# Mutational analysis of a minibinder against a hemerythrin-like protein

The binder covered a mostly helical surface of a hemerythrin-like domain-containing protein from Sphingomonadales, where exposed leucines and phenylalanines lay among charged arginines and aspartates. All structures and binding effects described here came from computation rather than measurement.

Target sequence: MTPDIDLRLSTMIRALDQVIMPALDPNNSLAREQAGLLAGHLRLLAAQWNRTENYARTCLDDLVQSLEGFEPAGGPHTAKAFDAVARTIAARSPNGIEQQYKQLSAVADALVRAVDIDGDAALRQQLHRALLAFSRRQALRDRSWFALSGFDLKPDELIPIEKLAPERPL

Starting binder, 71 residues: MFRRFDDFDFDRRFKDFMKALKKVMDIIDDIDDDDGEIKVRIVFMNVFSILNDPDDDIFDEISKALDKFLR

The binder's second helix supplied most of the starting interface. It ran from the target's Phe146 and Phe151, past Arg143 and Ala139, to Arg136 and Leu132. The binder's third helix covered a neighboring patch around the target's Ala108, His128 and Leu131. Each variant carried one binder mutation and was compared with the baseline, the best design up to that point.

## Lys22 to Gln

Changing Lys22 to Gln left predicted binding about the same. In the second helix, the lysine had rested against the target's Arg143, and glutamine formed a hydrogen bond with that residue instead. Trading a positive charge beside an arginine for a neutral polar group brought no net benefit, so the baseline stood.

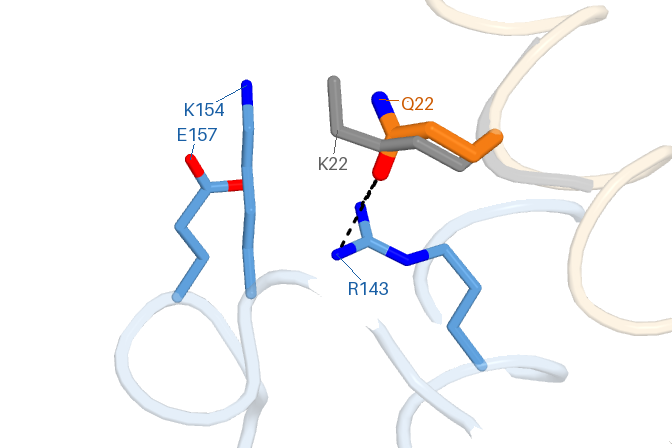
Lys22 to Gln, with the old side chain in gray, the new one in orange and the target's Arg143, Lys154 and Glu157 in blue. In every panel, a dashed line is a polar contact in that particular model; the description keeps to bonds found in a majority of the models.

## Val40 to His

The mutation of Val40 to His was computed to be neutral and was not kept. Both side chains reached from the third helix to the target's His128 and Leu132, suggesting that the site had room for a larger, more polar group.

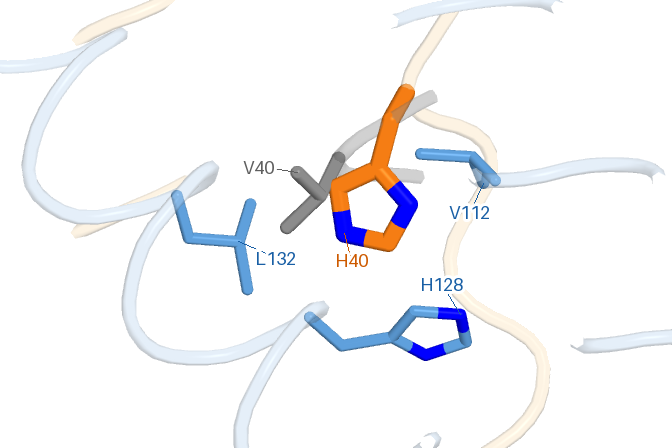
Val40 to His near the target's Val112, His128 and Leu132, with the old binder superimposed on the new pose.

## Glu37 to Asp

Shortening Glu37 to Asp made little difference in silico. The glutamate, in the third helix, had no consistent partner on the target, whereas aspartate formed a salt bridge with the target's Arg124. Exposed ion pairs compete with water, which may be why this one added nothing to the baseline.

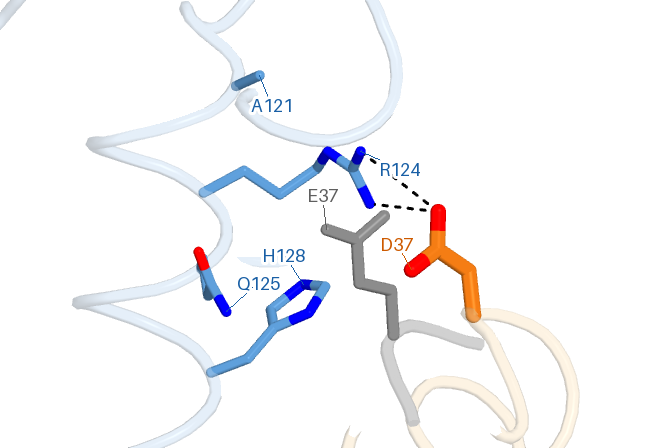
Glu37 to Asp beside the target's Ala121, Arg124, Gln125 and His128.

## Glu37 to Asn

With Glu37 changed to Asn, the modelled interaction was essentially unchanged. Like the glutamate, asparagine made no lasting contact with the target. Charge at this position appeared to matter little, and Glu37 stayed.

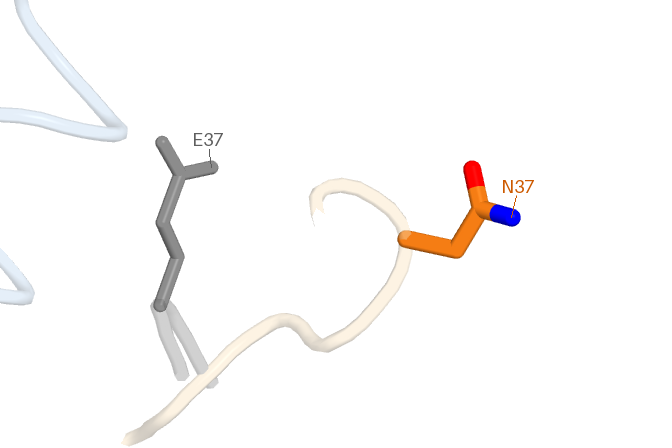
Glu37 to Asn, with the old binder overlaid on the new pose and no target residue near enough to draw.

## Met25 to Gln

Replacing Met25 with Gln was computed to be unfavorable, and the mutation was dropped. From the second helix, methionine had nestled among the target's Arg136, Ala139, Leu140 and Arg143. Glutamine kept the alanine and leucine contacts and hydrogen-bonded to Arg143, but lost touch with Arg136. The salt bridge between binder Asp33 and target Arg129 also disappeared. A hydrogen bond probably could not replace the fit of a flexible, nonpolar side chain.

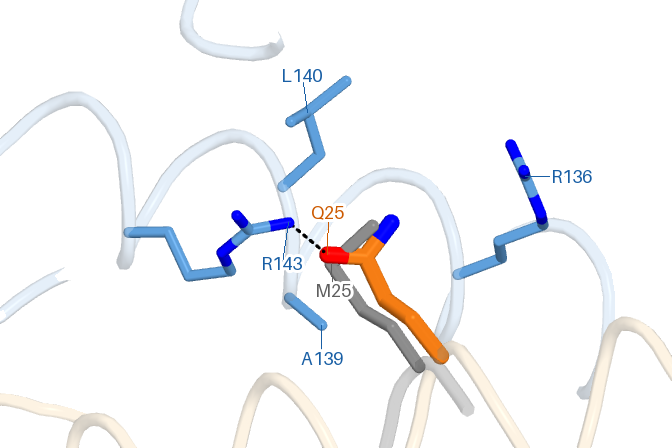
Met25 to Gln among the target's Arg136, Ala139, Leu140 and Arg143.

## Asp29 to Asn

Predicted binding was far weaker when Asp29 became Asn, so the aspartate was retained. It had formed a salt bridge from the end of the second helix to the target's Arg136. The variant could not be placed reliably on the target, leaving its contacts unknown. Because asparagine is similar in size but uncharged, the lost negative charge was the likely cause.

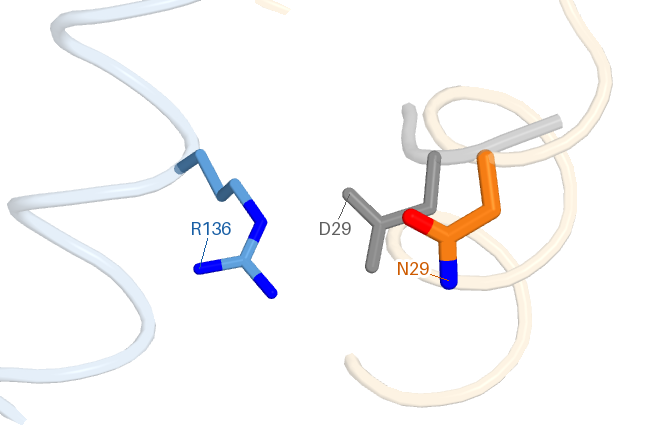
Asp29 to Asn beside the target's Arg136, with the variant superimposed on the earlier design's pose.

## Phe8 to Ser

The Phe8 to Ser variant performed about as well as the baseline in silico and was not adopted. The ring, in the first helix, had leaned on the target's Leu30 and Gln34, while serine found no regular partner. That peripheral packing apparently contributed little.

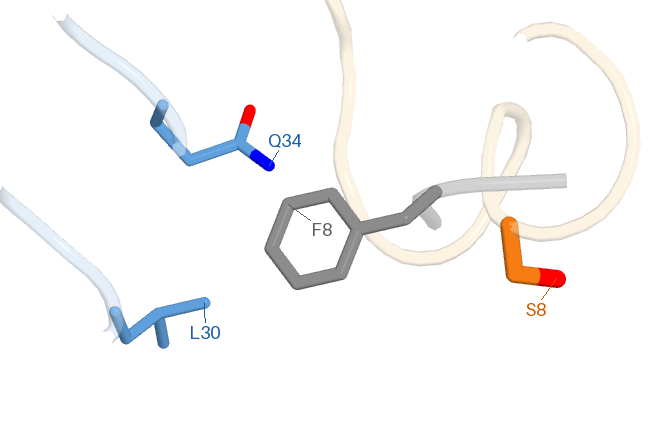
Phe8 to Ser near the target's Leu30 and Gln34.

## Phe8 to Lys

Mutating Phe8 to Lys was expected to leave affinity much as it was. Lysine also gave up the contacts with the target's Leu30 and Gln34, supporting the view that the ring was dispensable. The starting design remained the baseline.

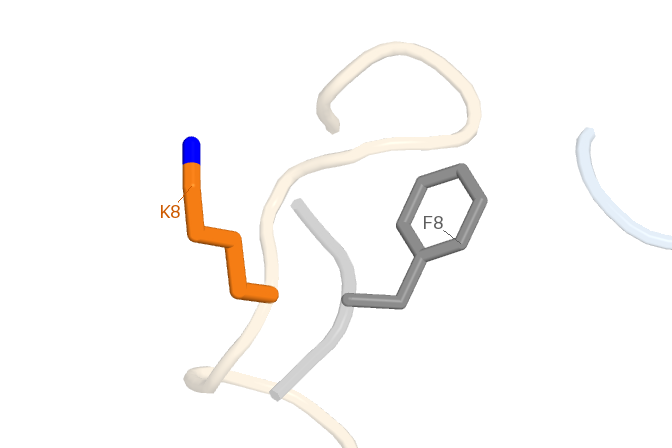
Phe8 to Lys, with the old binder placed on the new pose and no target residue within drawing range.

## Val40 to Lys

The modelled interaction got stronger when Val40 was changed to Lys. Unlike valine, which had touched the target's His128 and Leu132, lysine had no stable contact of its own. The binder shifted, however, bringing its Phe44 against target Leu132, its Phe48 against target Ala108 and its Asn52 against target Ser105. Binder Arg41 also no longer lay close to the target's like-charged Arg113.

The gain therefore seemed indirect, arising from better seating of the third helix and less repulsion. Why lysine did this when histidine had brought no benefit was unclear. Lys40 was carried forward.

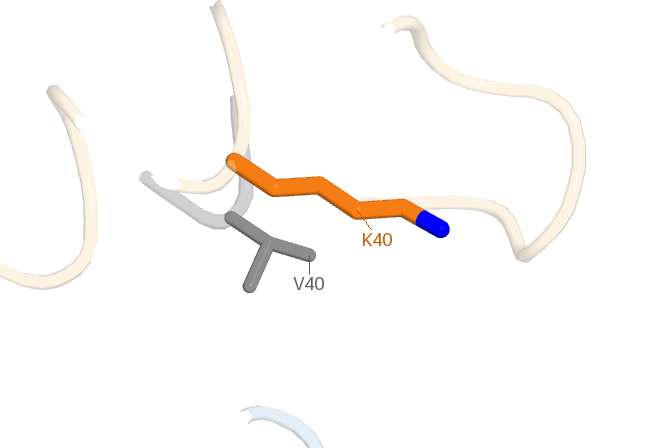
Val40 to Lys, with the old binder overlaid on the new pose and no target residue close enough to show.

## Asn52 to Arg

Exchanging Asn52 for Arg had no appreciable effect on predicted binding. This loop asparagine had hydrogen-bonded to the target's Tyr101 and Ser105. Arginine instead lay against the target's Ala106 and formed a salt bridge with its Asp109. Elsewhere, binder Lys40 and Val43 replaced binder Ile28 against target Leu132, and binder Leu51 met target Tyr101. The gains and losses may have cancelled, and Asn52 stayed.

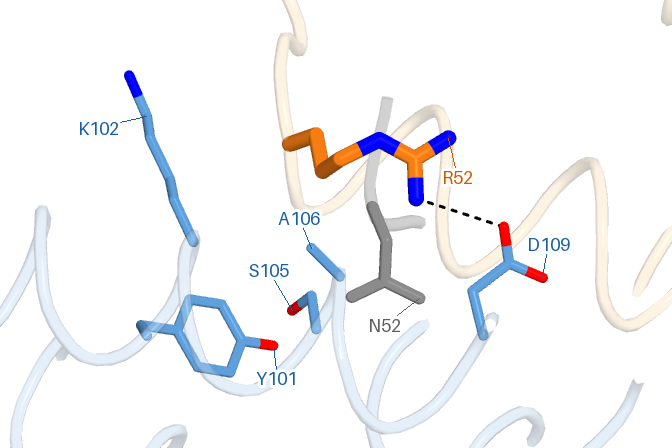
Asn52 to Arg near the target's Tyr101, Ser105, Ala106 and Asp109.

## Met18 to Tyr

The Met18 to Tyr variant underperformed in silico and was set aside. Methionine had extended from the second helix to the target's Arg143, Phe146, Phe151 and Asp152. Tyrosine kept all of these except Phe146, and a new contact between binder Phe5 and target His41 did not compensate. The rigid ring probably followed the contours of this site less well than the flexible methionine.

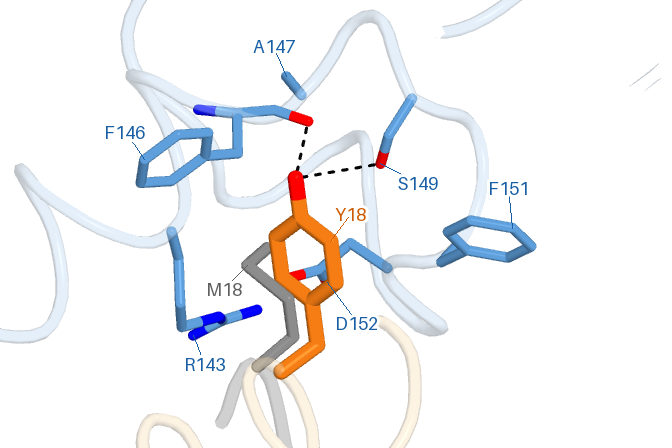
Met18 to Tyr among the target's Arg143, Phe146, Phe151 and Asp152.

## Ile28 to Thr

Changing Ile28 to Thr was expected to reduce affinity, so the baseline was unaltered. Isoleucine, late in the second helix, had touched the target's Leu132, Ser135 and Arg136, of which threonine reached only the last. Binder Asn52 also stopped packing against target Ser105. Threonine is smaller and bears a hydroxyl, and it likely offered too little nonpolar surface.

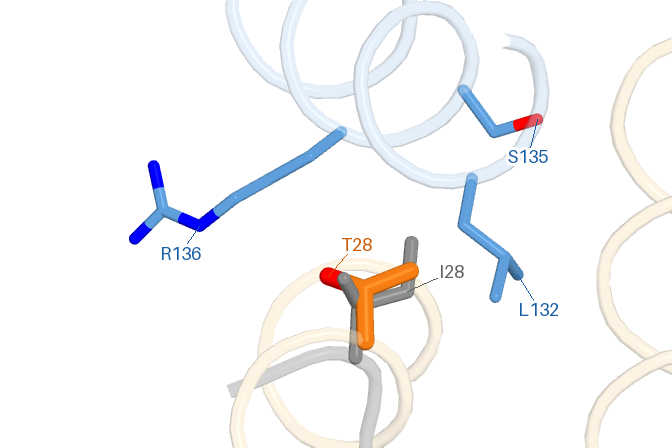
Ile28 to Thr beside the target's Leu132, Ser135 and Arg136.

## Met25 to Gln with Lys40 present

Met25 to Gln, now made in the Lys40 baseline, again weakened the modelled interaction. As before, glutamine touched the target's Ala139 and Leu140 and hydrogen-bonded to its Arg143, but lacked methionine's contact with Arg136. This time the pose also moved. The same result in two backgrounds pointed to a local preference for methionine, which was kept.

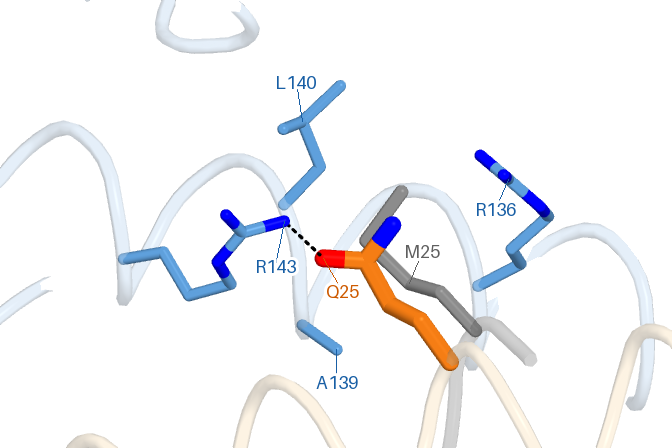
Met25 to Gln with the target's Arg136, Ala139, Leu140 and Arg143.

## Ile28 to Trp

Mutating Ile28 to Trp was computed to be strongly unfavorable, and the variant was discarded. Isoleucine had fitted against the target's Leu132, Ser135 and Arg136, but no dependable pose emerged with tryptophan. The bulky indole may have been too large for the space between the helices.

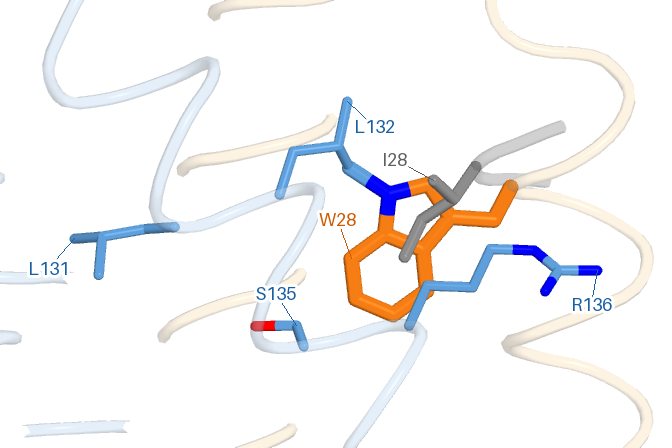
Ile28 to Trp near the target's Leu131, Leu132, Ser135 and Arg136.

## Leu21 to Asp

The Leu21 to Asp variant outperformed the baseline in silico. Leucine, midway along the second helix, had rested on the target's Ala139, Asp142 and Arg143. Aspartate still touched the alanine and arginine, but put its negative charge near that of Asp142. Elsewhere, binder Lys40 gained contacts with target His128 and Leu132, and binder Val43 also reached Leu132. Binder Ile28 and Asn52 lost their packing against target Leu132 and Ser105, respectively.

The contacts did not readily explain the gain, since neighboring acids normally repel. Attraction to the target's Arg143 or the repacked third helix may have outweighed that cost. Asp21 joined Lys40 in the baseline.

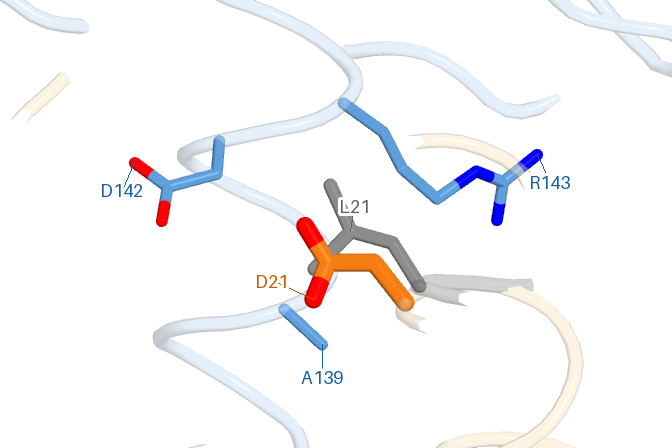
Leu21 to Asp beside the target's Ala139, Asp142 and Arg143.

## Phe17 to Arg

Predicted binding was stronger after Phe17 was changed to Arg. This second-helix ring had touched the target's Phe146 in the starting design but had no persistent contact in the current baseline. Arginine formed a salt bridge with the target's Asp142. Binder Asp11 also met target Phe151, and binder Ile28 regained target Leu132. Meanwhile, binder Phe14 lost target Leu44 and Ser149, and binder Phe48 lost target Phe134.

The salt bridge was the most plausible source of the gain. Sitting one helical turn from binder Asp21, the arginine may also have eased that residue's repulsion with the target, although it was never tested without Asp21. Arg17 was carried forward.

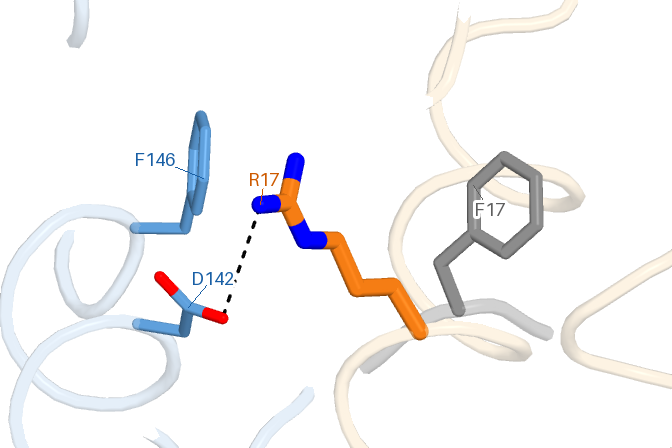
Phe17 to Arg near the target's Asp142 and Phe146.

## Val43 to Leu

The modelled interaction got weaker when Val43 became Leu, and valine was retained. Both residues touched the target's Leu132 from the third helix. The variant even added a salt bridge from binder Arg4 to target Glu33, a hydrogen bond from binder Asp6 to target Gln34, and packing between binder Phe14 and target Leu44. These contacts did not account for the decline.

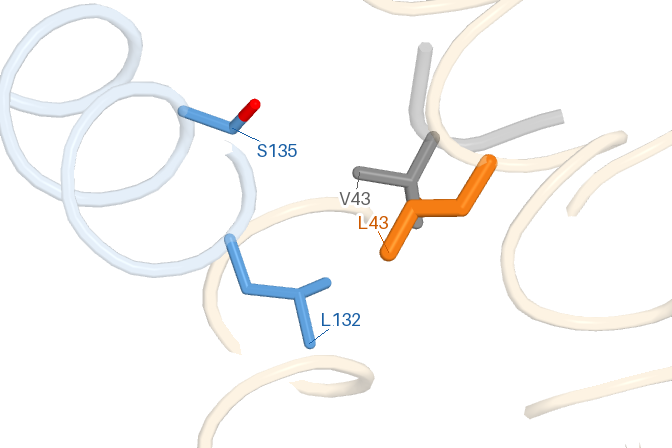
Val43 to Leu beside the target's Leu132 and Ser135.

## Ile28 to Val

Trimming Ile28 to Val was computed to be roughly neutral, and the baseline held. Valine kept the contacts with the target's Leu132 and Arg136 and lost the one with Ser135. Valine and threonine are similar in shape, so their different outcomes suggested that polarity mattered more than a small loss of size, although they were tested in different baselines.

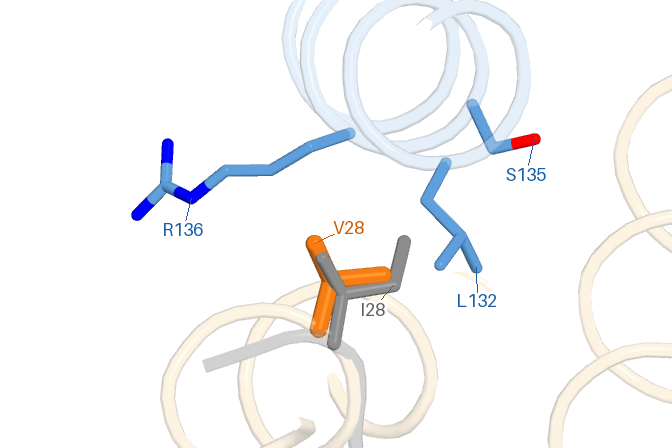
Ile28 to Val with the target's Leu132, Ser135 and Arg136.

## The resulting design

The best design combined Val40 to Lys, Leu21 to Asp and Phe17 to Arg. Its predicted binding was far stronger than that of the starting design, and its interface was modelled with confidence.

Final sequence: MFRRFDDFDFDRRFKDRMKADKKVMDIIDDIDDDDGEIKKRIVFMNVFSILNDPDDDIFDEISKALDKFLR

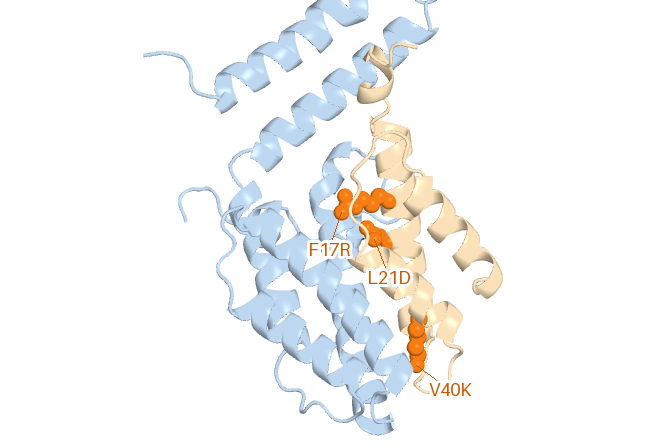
The whole final complex, with the target in pale blue, the binder in pale orange and the side chains that differ from the start as orange spheres.

## What the predictions favored for this target

The predictions favored a second helix that combined fitted nonpolar side chains with specific charges. Flexible methionines suited binder position 18, against the target's Phe146 and Phe151, and position 25, among its Arg136, Ala139, Leu140 and Arg143. Position 28 called for a modest, branched hydrophobic residue, either Ile or Val. The charge pairs that appeared to matter were binder Asp29 with target Arg136 and binder Arg17 with target Asp142. Aspartate was also preferred to leucine at position 21, for less certain reasons.

On the binder's third helix, Lys40, Val43 and Phe44 gathered around the target's Leu132, with lysine favored at position 40 and valine over leucine at 43. Binder Val47 and Phe48 extended the interface toward the target's Phe134 and Ala108, although these two positions, like Phe44, were never varied. Binder positions 8, 22, 37 and 52 tolerated the mutations tried.

The changes to avoid in the binder, according to the models, were neutralizing Asp29 or putting a bulky ring at position 28, and less severely a polar residue at 25 or 28, tyrosine at 18 or leucine at 43. An added hydrogen bond or salt bridge was not in itself a sign of stronger predicted binding.